# Designing a minibinder against Cas2

The target is the CRISPR-associated endoribonuclease Cas2 from Pyrococcus furiosus.

Target sequence: MYIVVVYDVGVERVNKVKKFLRMHLNWVQNSVFEGEVTLAEFERIKEGLKKIIDENSDSVIIYKLRSMPPRETLGIEKNPIEEII

Starting binder sequence: SRRLRQYRFAKRMLYIMLDLAEGGEAEVIYKILRALRESFREIPELREDYERLKELARRGAKAEEIKEVIRRMMAVVERLEREERRRSS

Every structure and every effect on binding described here is a computational prediction, not a measurement.

## Side chains along helices 1 and 2

The first variant makes Y15I in helix 1 of the binder, where the tyrosine rests against target M68 and T73. It probably ranks worse, so the starting design remains the current lead. The mutant cannot be placed reliably on the target; isoleucine may lack the reach and broad face of an aromatic ring.

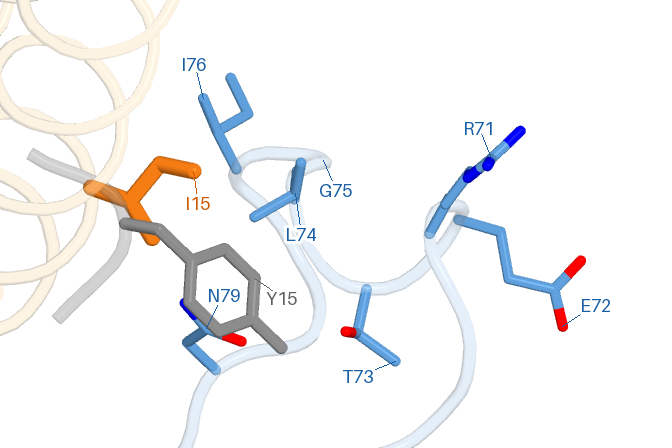
Binder mutation Y15I, with the old side chain in gray, the new one in orange and target residues, including T73, L74 and I76, in blue. Here and below, any dashes link polar atoms that lie close in one sampled model; the text counts only contacts that most of the models share.

L36T changes a leucine in binder helix 2 that only grazes target V32. The mutation is predicted to be tolerated, but brings no clear gain and is not kept. Threonine lightly touches target N30 and V32, and the binder shifts so that its Q6 hydrogen-bonds to target Q29 and its R8 meets target I76 and E83. The full bulk of leucine appears dispensable.

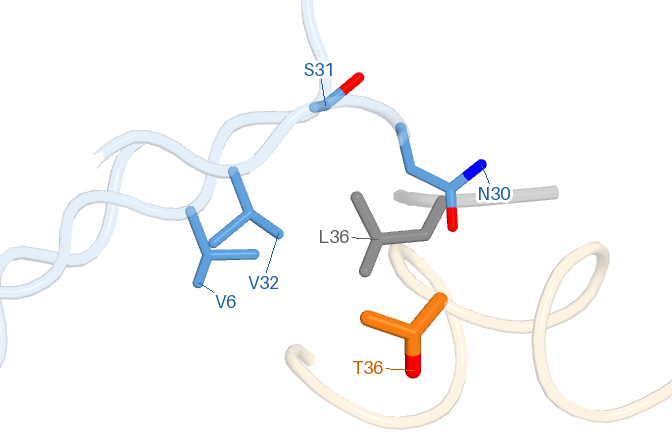
Binder mutation L36T with target V6, N30, S31 and V32.

L36Y replaces the same leucine, at the edge of target V32, with tyrosine. This variant ranks worse and is set aside. No dependable binding mode emerges, which suggests that the position accepts a smaller side chain more readily than a larger one.

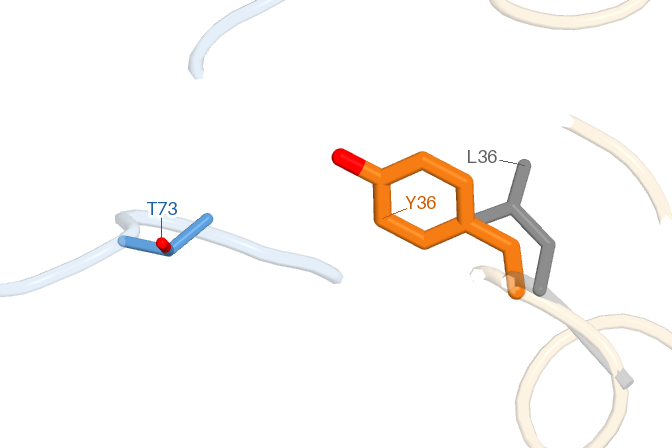
L36Y with target T73, the old binder overlaid on the new pose.

V28I+R71E alters binder V28, which lies against target I61, and R71 in helix 4, which has no lasting target contact. Predicted affinity is lower, and neither mutation is kept. The complex becomes uncertain. Crowding near target I61 is one possible cause, but it cannot be separated from the charge reversal.

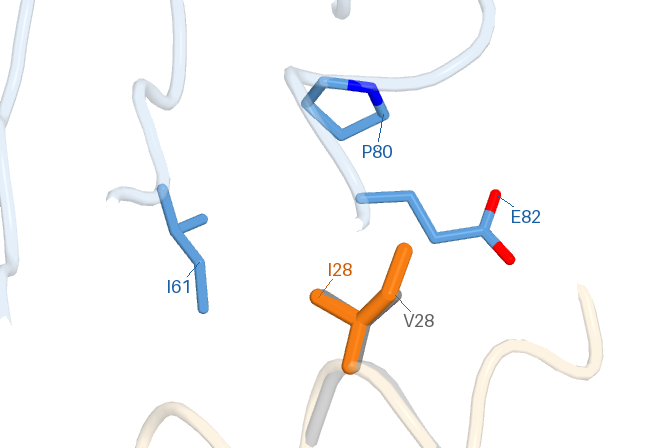
V28I with target I61, P80 and E82, the old binder overlaid on the new pose.

F9I+R12N+I16Y rewrites much of the contact face of helix 1. Binder F9 sits against target V28, Q29 and V32, binder R12 forms a salt bridge with target E34, and binder I16 meets target Y63 and L65. The combination is computed to be unfavorable and is dropped. Without a reliable complex, the loss cannot be traced to any single mutation.

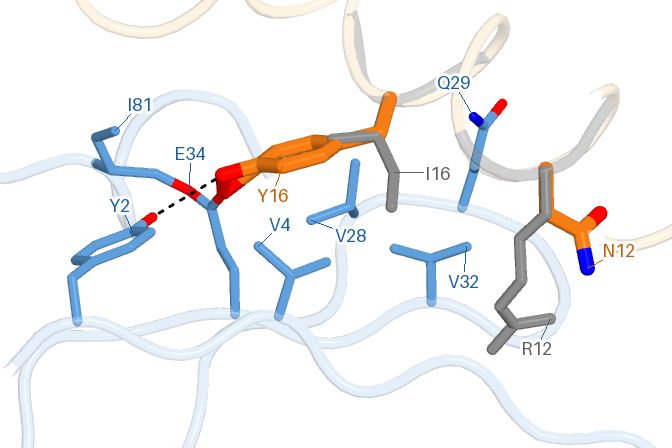
I16Y and R12N with target residues including V4, V32 and E34, the old binder overlaid on the new pose.

R34K keeps the positive charge of a helix 2 residue that just reaches target D8. It ranks about the same, and the current lead stands. Lysine finds no steady partner. As the binder moves, its Q6 and R8 gain contacts with target Q29, I76 and E83, while its D19 and V28 release target Y63 and I61. These changes may roughly cancel.

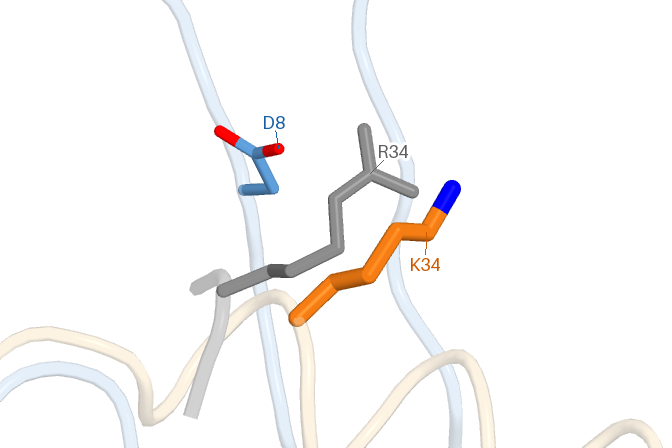
Binder mutation R34K with target D8.

Q6S+R8Q+R12F removes two positive charges from helix 1. Binder Q6 and R8 only brush target Q29 and I84, respectively, while binder R12 pairs with target E34. The variant ranks better and becomes the current lead.

In the shifted complex, binder S6 still brushes target Q29, binder Q8 has no stable contact, and binder F12 lies against target V4. Burying a ring can be worth more than a salt bridge, whose partners are also well solvated by water. That may explain the gain, although R12F is not tested alone.

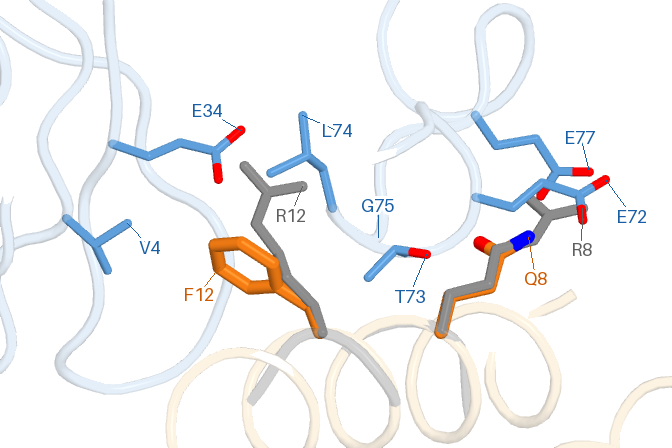
R12F and R8Q with target residues including V4, E34 and L74, the old binder overlaid on the new pose.

## Against the target's strands

L36M places a longer, flexible side chain where the binder's leucine skims target V6 and V32. Predicted affinity is lower, so leucine stays. Methionine settles against target V32, and binder R5, Q8 and K11 gain hydrogen bonds to the backbone of target L74 and G75 and to target N79. However, binder F12 loses target V4 and binder V28 loses target I61. A closer local fit seems to displace more useful packing elsewhere.

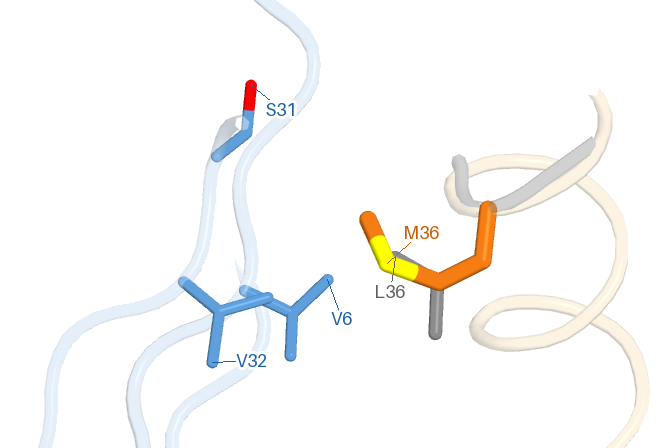
Binder mutation L36M with target V6, S31 and V32.

L4N+L36W changes binder L4, which has no regular partner, along with the leucine bordering target V6 and V32. The pair ranks far worse and is discarded. Its placement is unreliable. Given the tyrosine and methionine results, the size of tryptophan is the likelier cause, though L4N may contribute.

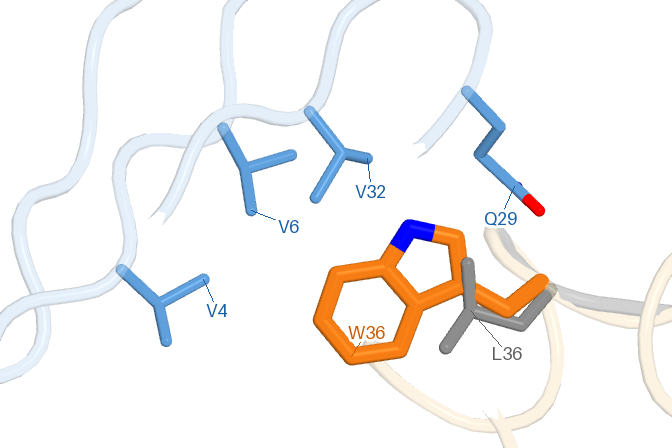
L36W with target V4, V6, Q29 and V32, the old binder overlaid on the new pose.

M13Y+Y15I+K31F alters three binder residues. In the current lead, M13 grazes target V6, Y15 has no consistent contact, and K31 skims target S59 and I61. The set is predicted to be severely damaging and is not kept. No convincing complex forms. The added rings may be hard to accommodate, since light contact need not mean spare room, and Y15I is already suspect.

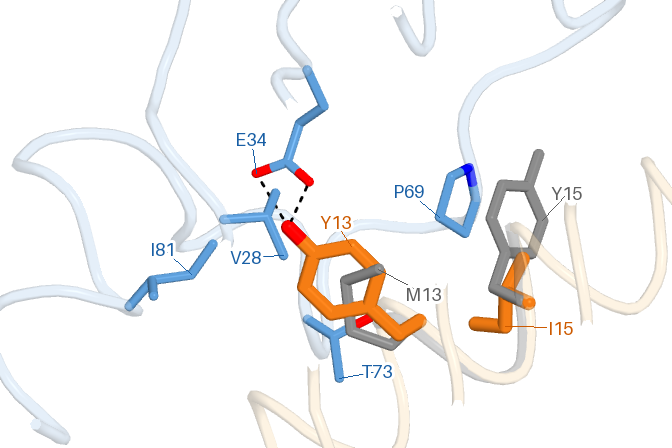
M13Y and Y15I with target residues including E34, P69 and T73, the old binder overlaid on the new pose.

D19E lengthens a binder aspartate that hydrogen-bonds to target Y63 and lies against target R66 in a salt bridge. The mutation is computed to be unfavorable, and aspartate is retained. Glutamate bonds to target Y63 and S67 but loses R66, while binder Q8 and K11 shift onto target N79 and T73. The shorter acid apparently holds its charge at a more suitable distance.

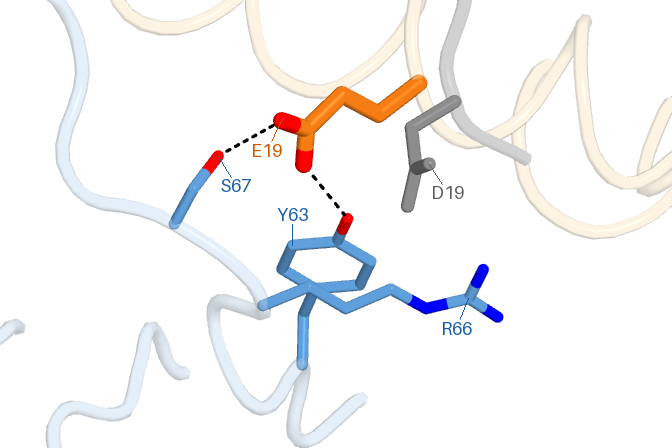
Binder mutation D19E with target Y63, R66 and S67.

I16F puts a ring where the binder's isoleucine nestles against target V4 and Y63. Predicted affinity is far lower, so I16 remains. The binder no longer adopts a well-defined position. Together with the earlier variant containing I16Y, this suggests a site that suits a compact, branched side chain and has little room for an aromatic one.

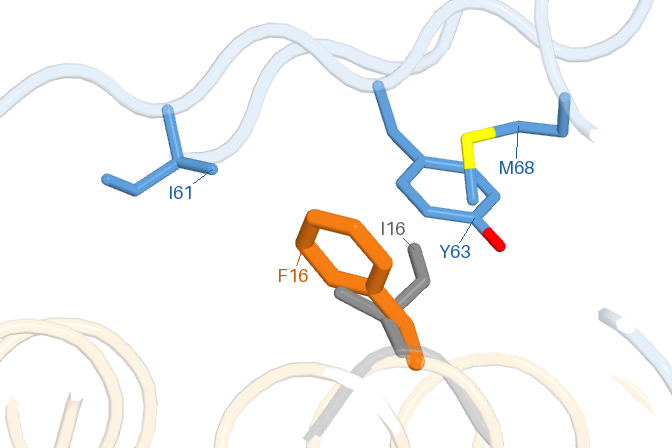
I16F with target I61, Y63 and M68, the old binder overlaid on the new pose.

## The target's loops at N30 and P69

S39D introduces an acid in binder helix 2, where serine hydrogen-bonds to target N30. The mutation is predicted to be advantageous and joins the current lead. Aspartate hydrogen-bonds to both Q29 and N30 of the target and fits closely against them. Its carboxylate probably suits these neighboring amides, which can donate hydrogen bonds, better than a short hydroxyl does.

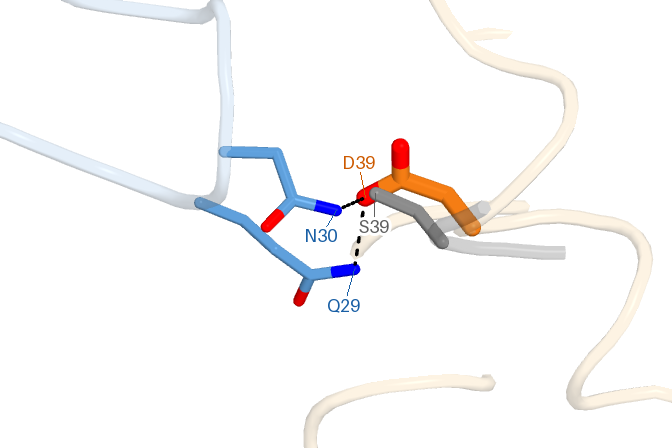
Binder mutation S39D with target Q29 and N30.

Y15W enlarges a binder ring that now makes only glancing contact with target S67. It ranks better and is carried forward. Tryptophan lies against target L65 and P69, both nonpolar. A broader ring plausibly covers a patch that tyrosine misses, which also fits the probable loss with the smaller isoleucine.

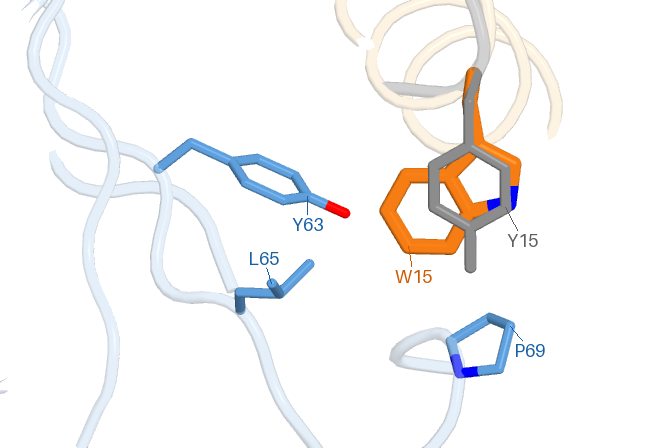
Y15W with target Y63, L65 and P69, the old binder overlaid on the new pose.

## Helix 2 beside target D8 and I61

R34K+E48G+E55D changes binder R34, in faint contact with target D8, and two helix 3 glutamates with no steady role at the interface. The variant ranks worse and is dropped. None of the new residues engages the target. The binder shifts, bringing its F12 to target T73 and its W15 to target I84 and I85, while its D39 loses the hydrogen bond to target Q29. Since R34K alone is tolerated in the starting design, glycine weakening helix 3 is a plausible but unproven cause.

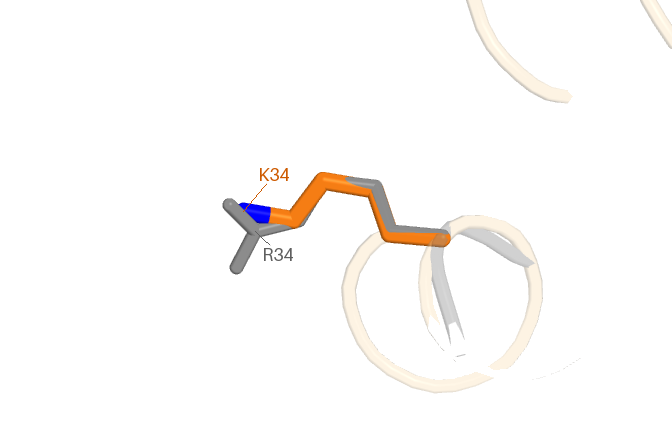
R34K, with the old binder overlaid on the new pose and no target residue near enough to draw.

L4I+K31L changes binder L4, which lacks a stable contact, and binder K31, which now leans on target I61. Predicted affinity is slightly higher, and both mutations enter the current lead. Binder I4 remains unengaged, and L31 keeps the contact with target I61. Nearby, binder R34 gains a salt bridge to target D8, and binder A35 closes against the same residue. Leucine may be the better partner for an isoleucine, but its effect is not isolated.

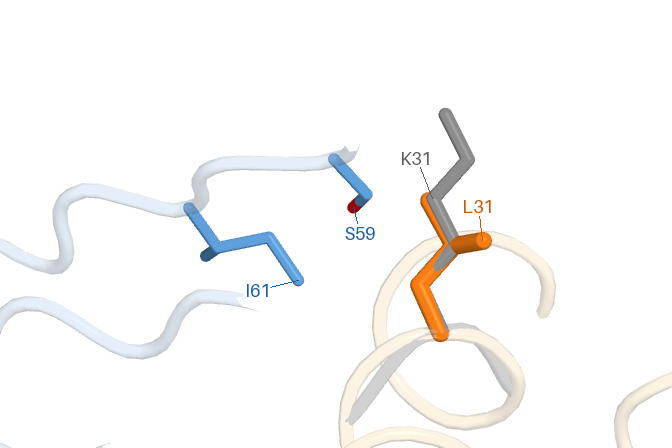
K31L with target S59 and I61, the old binder overlaid on the new pose.

E27R+L31K+R34K makes helix 2 more positive. Binder E27 has no fixed partner, while L31 meets target I61 and R34 pairs with target D8. The combination is computed to be unfavorable and is not adopted. Binder K31 only skims target S59 and I61, and K34 scarcely reaches target D8. Binder Q8 and K11 move onto target E83 and L74, but binder F12 and A35 lose target L74 and D8. A looser hold by helix 2 may account for the decline.

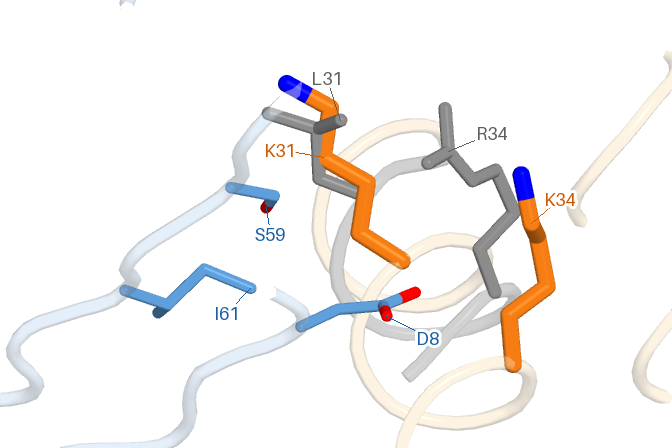
Binder mutations L31K and R34K with target D8, S59 and I61.

A35N replaces the binder alanine that sits against target D8 with a larger, polar residue. It is predicted to be strongly damaging, and alanine stays. No trustworthy arrangement of the complex results. The helix probably passes too close to the target here to fit an amide.

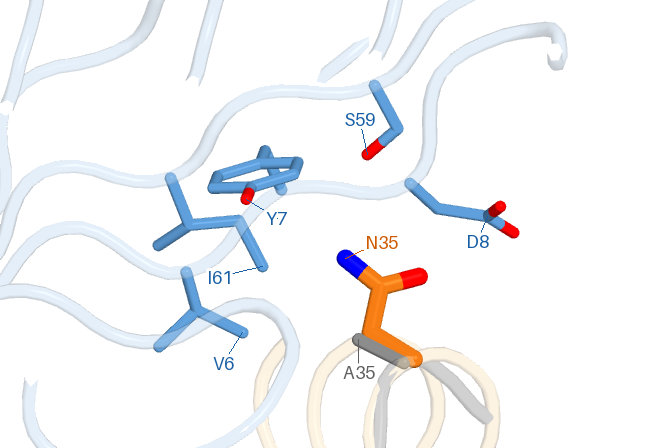
A35N with target V6, Y7, D8, S59 and I61, the old binder overlaid on the new pose.

## The whole interface

The best design carries L4I+Q6S+R8Q+R12F+Y15W+K31L+S39D. It ranks far better than the start, and its interface is predicted with moderate confidence.

Final binder sequence: SRRIRSYQFAKFMLWIMLDLAEGGEAEVIYLILRALREDFREIPELREDYERLKELARRGAKAEEIKEVIRRMMAVVERLEREERRRSS

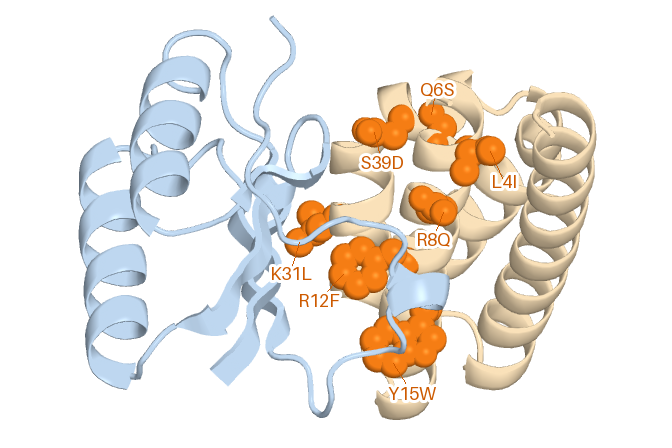
The final complex, with the target in pale blue, the binder in pale orange and side chains that differ from the start as orange spheres.

The predictions favor a largely nonpolar face on binder helices 1 and 2. Aromatic rings serve at F9 (against target V28, Q29 and V32), F12 (target V4 and L74) and W15 (target L65 and P69). Aliphatic side chains serve at binder I16 (target V4 and Y63), L20 (target Y63), and V28 and L31 (target I61). Of these, only W15 and I16 are supported by single mutations.

Around that face, the predictions favor polar groups with suitable reach: aspartate at binder position 19 for target Y63 and R66, aspartate at 39 for target Q29 and N30, and, less certainly, arginine at 34 for target D8.

They disfavor an aromatic ring at binder position 16, a longer acid at 19, asparagine in place of the small alanine at 35, longer or bulkier side chains at 36, and probably isoleucine at 15. Extra contacts elsewhere do not improve predicted binding when they come with the loss of the packing on target I61 or the salt bridge to target R66.